Q: The target is thiamine-phosphate synthase: MSGPRRDVGVYLVTDGALADRHGVGVLGVVRAAVHAGVGIVQVRDKDASARDLLALTAAVADAVGDRATVVVDDRLDVALAARHAGHRVAGVHLGQSDVPVTAARALLGPDAHVGLTANTLEHLAAVERLPRGTVDLLGVGVVHPTATKADHPPALGHDGFARLAAATEVRCVAIGGVTLDDVVPLRAAGAAGVAIVSGICAAADPGSAAAAYVTAWGSGTGHGAERGRSTQGDPFLPASSHHGADS

The starting minibinder is: DDDDDDDDDEAIRKLVDNLMKLARELFPGDDEGFRDFVRFIKDKLKSLPPKVYVAFVKLEDDDD

This is the structural model for those sequences.
Amino acid sequence: MSGPRRDVGVYLVTDGALADRHGVGVLGVVRAAVHAGVGIVQVRDKDASARDLLALTAAVADAVGDRATVVVDDRLDVALAARHAGHRVAGVHLGQSDVPVTAARALLGPDAHVGLTANTLEHLAAVERLPRGTVDLLGVGVVHPTATKADHPPALGHDGFARLAAATEVRCVAIGGVTLDDVVPLRAAGAAGVAIVSGICAAADPGSAAAAYVTAWGSGTGHGAERGRSTQGDPFLPASSHHGADS
Amino acid sequence: DDDDDDDDDEAIRKLVDNLMKLARELFPGDDEGFRDFVRFIKDKLKSLPPKVYVAFVKLEDDDD
């Protein structure tokens, strides 16, 4: 790590139904988004069997290679199986009702990515009590009401996001109803990145949509350099594996 | 009440069950592949409280 680099940038979360809306498909969306500069992809399919999610995860990992970090939504078993099979799967993103993050860290090891949804001060207080290095990234939302996640928590807005991000030292990505116009304000509010589902997955041209989010992210306060690809230590790996913190 | 603590234990039990089911789906008729994956998982589980490892071994025996 060569400096205080904190940025996650644009974070893609896949959705098969949305990706199919214009005939592009999940792999097409992922390839286009990573080519445009998206550095992290969460493979998410709540309805898939473990076997189908594993196959999709492997295909995504193979498609992006070392150009992006790949994590699996919810299914630690799928992430473990993919890693055992030799695929470049960095880890998982977990919700509050999934396997405990301490178990995920123990099973994946110190070099894996462990993300966690945390939407309240109570969630953040719980994270603070964990051993250092257990969680690498928090998903904080929803920012605005969204149909993509039924039963979402109450919307935070930019100010609500800022209050939560200020209450933790763990990097926070903003998720839930995030539009292109939200990117600069969310970065100013302390976001390390923005997680996008429908704005990229459902776009007629996912590559152009992803490029717009990447450009908007880089136009913020000007501290981080825009990244078309990872050219330094992977910012999505645990802080302990990058020791010396972010660049 | 105890239901919240039981939720974490249930999540771990689901993980162990899902790992065994996935091993059987991935390695039909491939005893070596199955045993290799199970060994990999057992080694990982040693990083957790012993009850998790015991639960996994118990599922391995009961699966037959």

A: All structures and binding outcomes here are computed predictions, not measurements.

Q: The binder's L22, in helix 1, rests against the target's A50 and L54. What does L22Y do?

A: It is predicted to bind more weakly, so the start remains the baseline. The tyrosine keeps A50, reaches target D77 and hydrogen-bonds to target R75, but leaves L54. The binder's L19 and S47 also lose contacts, suggesting that the ring disturbs the wider fit.

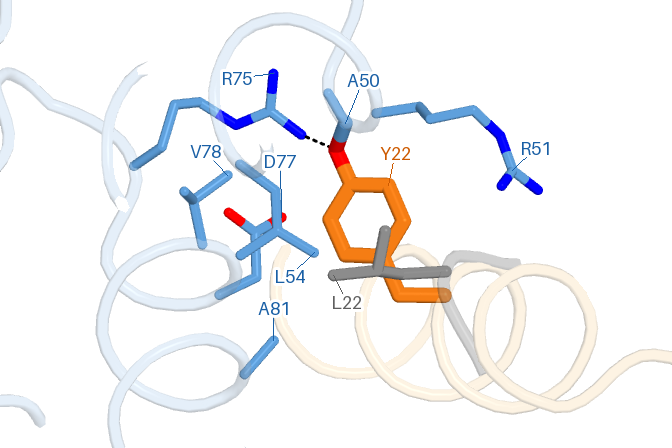
L22Y near target A50, L54, R75 and D77, with the old side chain gray, the new one orange and target residues blue. Here and below, any dashes link polar atoms that lie close in one sampled model; the discussion ignores those that don't recur across predictions.

Q: What about L22F, a ring without the hydroxyl at the same spot?

A: Predicted binding is again weaker. Phenylalanine touches target A50, D77, V78 and A81, while the binder's L15 and N18 come away from D77. Despite some gains elsewhere, an aromatic ring seems to fit less well than leucine.

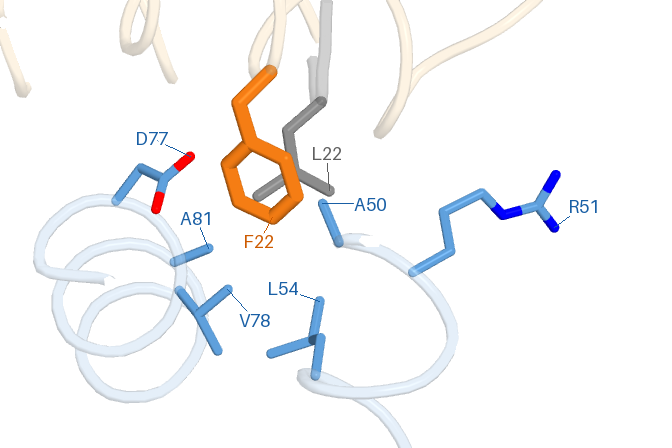
L22F among target A50, L54, D77, V78 and A81.

Q: A11, in the binder's helix 1, touches target V99. How does A11R fare?

A: It is predicted to bind far more tightly and becomes the baseline. Arginine lies along the target's loop at S97 and D98 and hydrogen-bonds to the backbone of Q96. Its length and polar tip probably let it engage groups that alanine cannot reach.

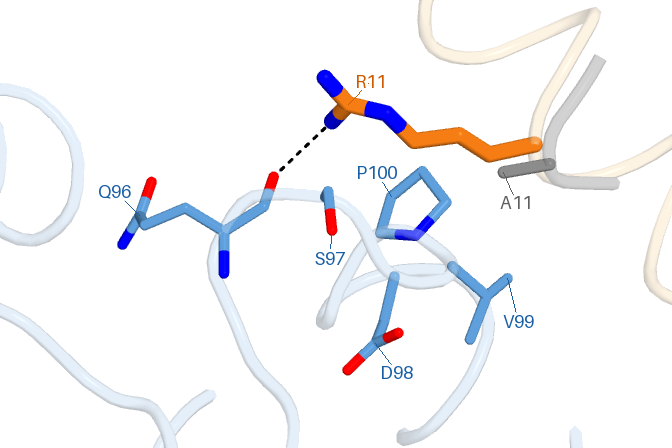
A11R beside the target loop from Q96 to P100.

Q: With R11 in place, what about N18R, further along the same helix? The asparagine sits against target D77.

A: The calculation favors it, and the baseline now carries both arginines. R18 touches target D77 and R75, and the binder's I41 gains contact with target L80. The nearby positive charge of R75 is a possible cost, but acidic D77 and the added packing may outweigh it.

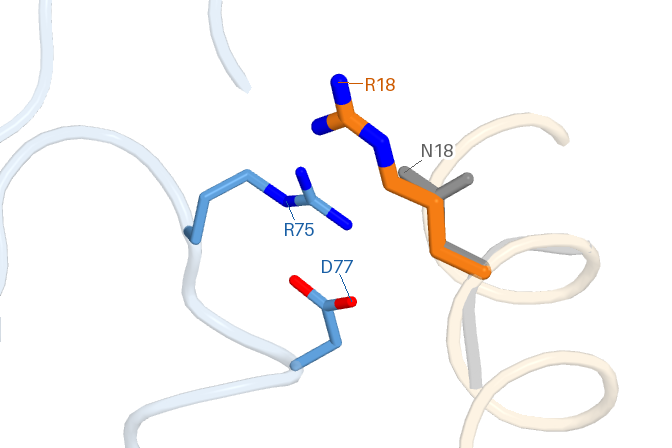
N18R with target R75 and D77.

Q: In helix 2, the binder's F40 lies against target L80 and H84. What happens with F40Y?

A: Predicted binding is about the same, and the baseline keeps F40. Tyrosine preserves both contacts and adds a hydrogen bond to the L80 backbone. That bond may only repay the cost of taking the hydroxyl out of water.

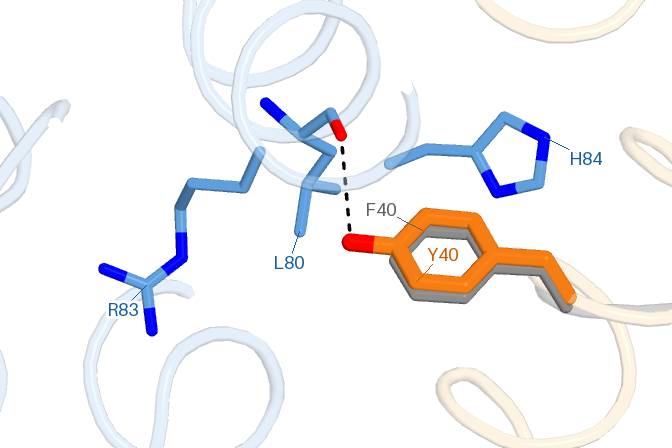
F40Y beside target L80, R83 and H84.

Q: The binder's L19, in helix 1, contacts target D77. How does the swap L19I compare?

A: It is disfavored by the calculation. Isoleucine still touches D77, so the contacts do not explain the result. Branching next to the backbone may suit this helix less well.

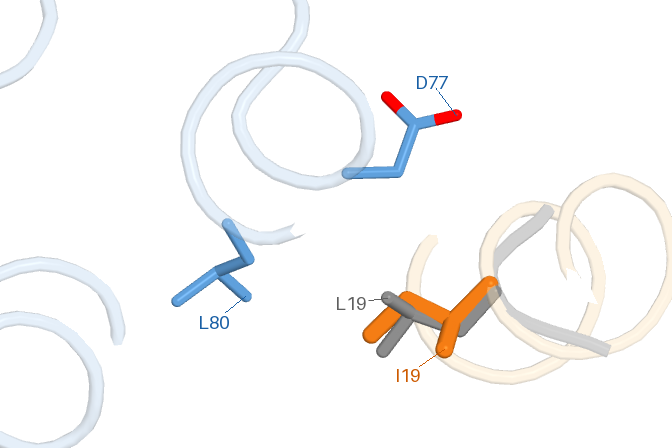
L19I near target D77 and L80.

Q: D36, in the binder's helix 2, hydrogen-bonds to target H84. What does D36K give?

A: Weaker predicted binding. Lysine only grazes H84, and the binder's I41 and L45 lose their contacts with target L80 and L107, although its L19 picks up L80. Losing aspartate's hydrogen bond is a likely cause.

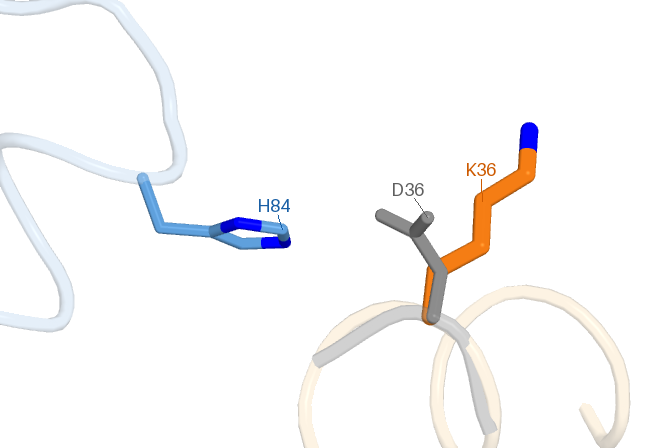
D36K next to target H84.

Q: The binder's D6, in helix 1, has no lasting contact with the target. And D6E?

A: That design is predicted to bind more weakly. Glutamate finds no steady partner either. The binder's I41 loses target L80, but nothing at the swapped position explains the outcome.

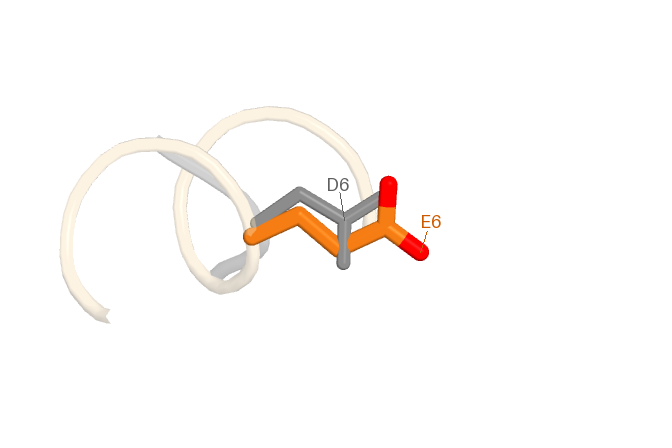
D6E, with no target residue close enough to draw.

Q: The binder's S47, in helix 2, touches target A106 and hydrogen-bonds to its backbone. What comes of S47L?

A: The calculation disfavors it. Leucine still meets A106, but its side chain cannot make the hydrogen bond, which probably matters here. A new bond from binder K44 to the backbone of target L107 appears, while the binder's I41 and L45 lose their contacts.

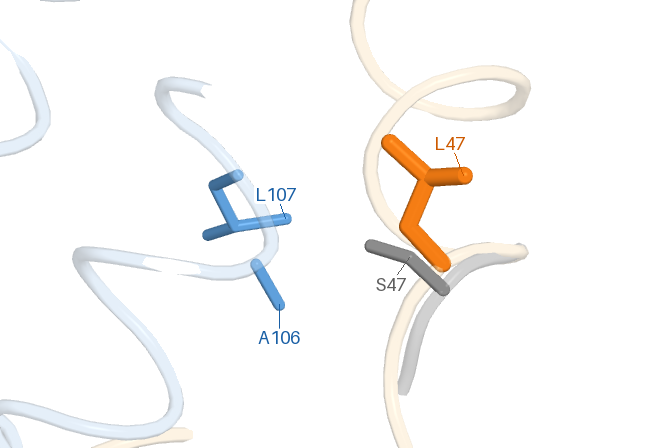
S47L beside target A106 and L107.

Q: In the current baseline, the binder's L22 touches target A50 and D77. How does L22M do?

A: Predicted binding is weaker. Methionine keeps D77 and reaches target V78 and A81 but gives up A50, and binder I41 leaves target L80. Taken with the two rings, this suggests that leucine's compact shape matters more than hydrophobicity alone.

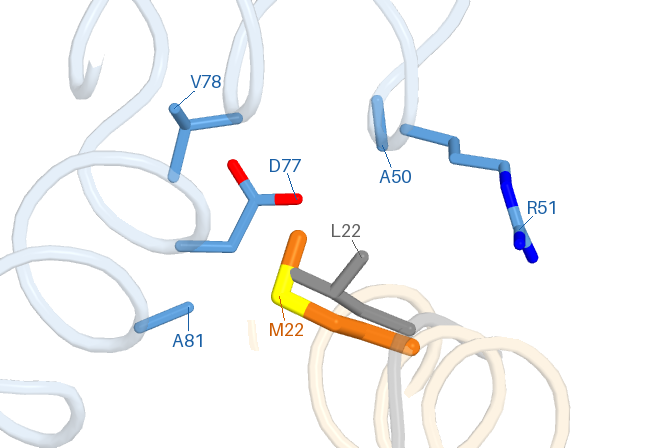
L22M among target A50, D77, V78 and A81.

Q: What if D36T puts a small, neutral polar residue in place of the aspartate bonded to target H84?

A: It is predicted to bind more weakly. Threonine hardly reaches H84, and the binder's I41 and L45 again lose contact. Both swaps here remove the hydrogen bond and the negative charge, so either could be what counts.

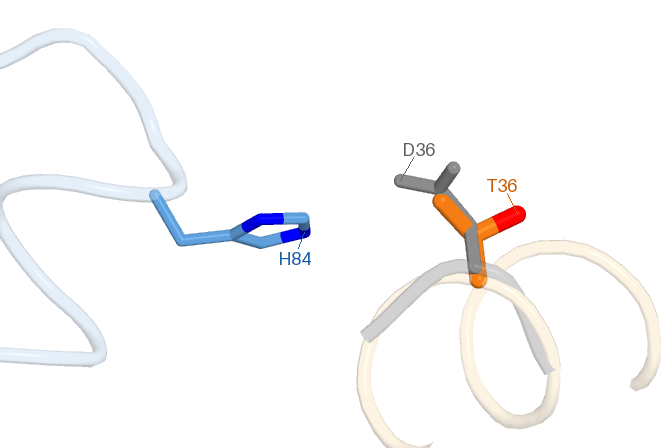
D36T next to target H84.

Q: The binder's D8, in helix 1, rests on target P100. What is the effect of D8N?

A: Predicted binding is essentially unchanged, and D8 stays. Asparagine also rests on P100, so this contact does not seem to need a charge.

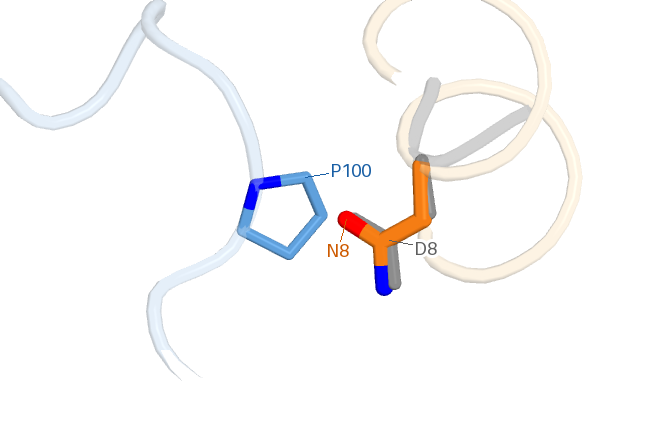
D8N beside target P100.

Q: And F40N, replacing the binder's ring that lies against target L80 and H84?

A: It is predicted to bind far more weakly. Asparagine loses L80 and only brushes H84, and binder S47 no longer packs against target A106. Since tyrosine is tolerated, the broad aromatic surface is probably what this position supplies.

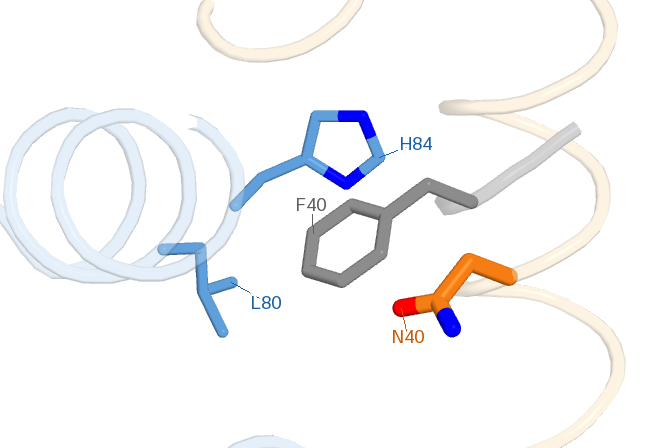
F40N with target L80 and H84.

Q: In the baseline, the binder's R11 hydrogen-bonds to the backbone of target Q96 and D98 and lies against S97, D98 and P100. How does R11K compare?

A: Predicted binding is weaker, so arginine stays. Lysine keeps the packing along the loop and the Q96 bond but loses the bond to D98, and the binder's I41 and L45 come away from the target. Since the charge is unchanged, arginine's forked tip, able to bond at two sites, probably makes the difference.

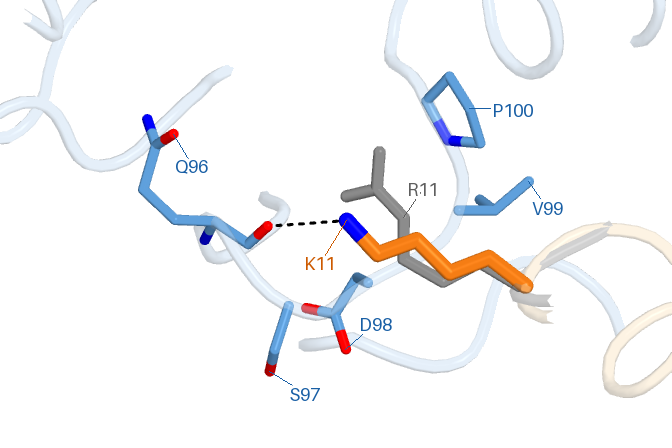
R11K beside the target loop from Q96 to P100.

Q: E25, in the binder's helix 1, makes only glancing contact with target R51. What about E25F?

A: The calculation strongly disfavors it. Phenylalanine settles against R51, but in helix 2 the binder's F40 and I41 lose target L80, and its S47 stops packing against target A106. The ring may shift the binder, and the swap may also remove a useful attraction between glutamate and arginine.

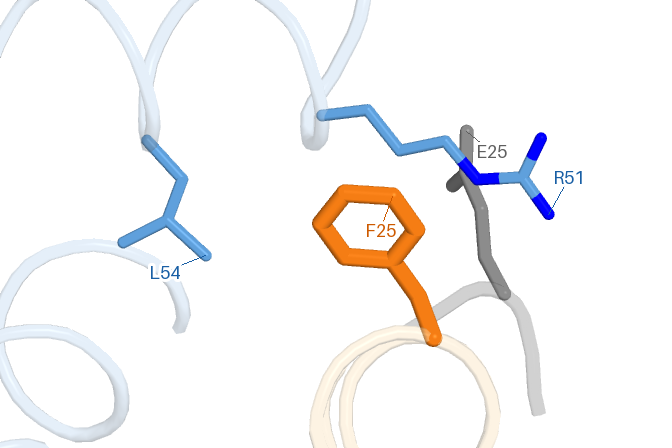
E25F near target R51 and L54.

Q: Which design comes out best overall?

A: The one carrying A11R and N18R, which is predicted to bind far more tightly than the start: DDDDDDDDDERIRKLVDRLMKLARELFPGDDEGFRDFVRFIKDKLKSLPPKVYVAFVKLEDDDD

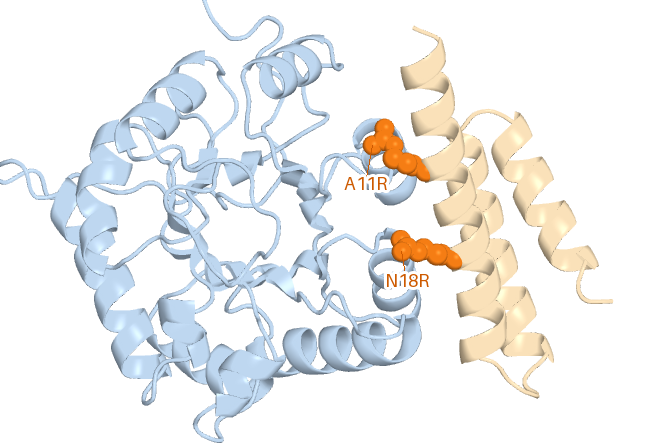
The final complex, with the target pale blue, the binder pale orange and the side chains from A11R and N18R as orange spheres.

Q: What does this target want from a binder?

A: On the binder's helix 1, the predictions favor arginine at 11, bonding to the backbone of target Q96 and D98, arginine at 18 beside target D77, and leucines at 19 and 22. On helix 2, they favor aspartate at 36 bonding to target H84, an aromatic ring at 40 against target L80 and H84, and serine at 47 bonding to the backbone of target A106.

They disfavor rings or methionine at 22, isoleucine at 19, swaps that give up those hydrogen bonds and, for no evident reason, glutamate at 6. The largest predicted losses come from asparagine at 40 and phenylalanine at 25.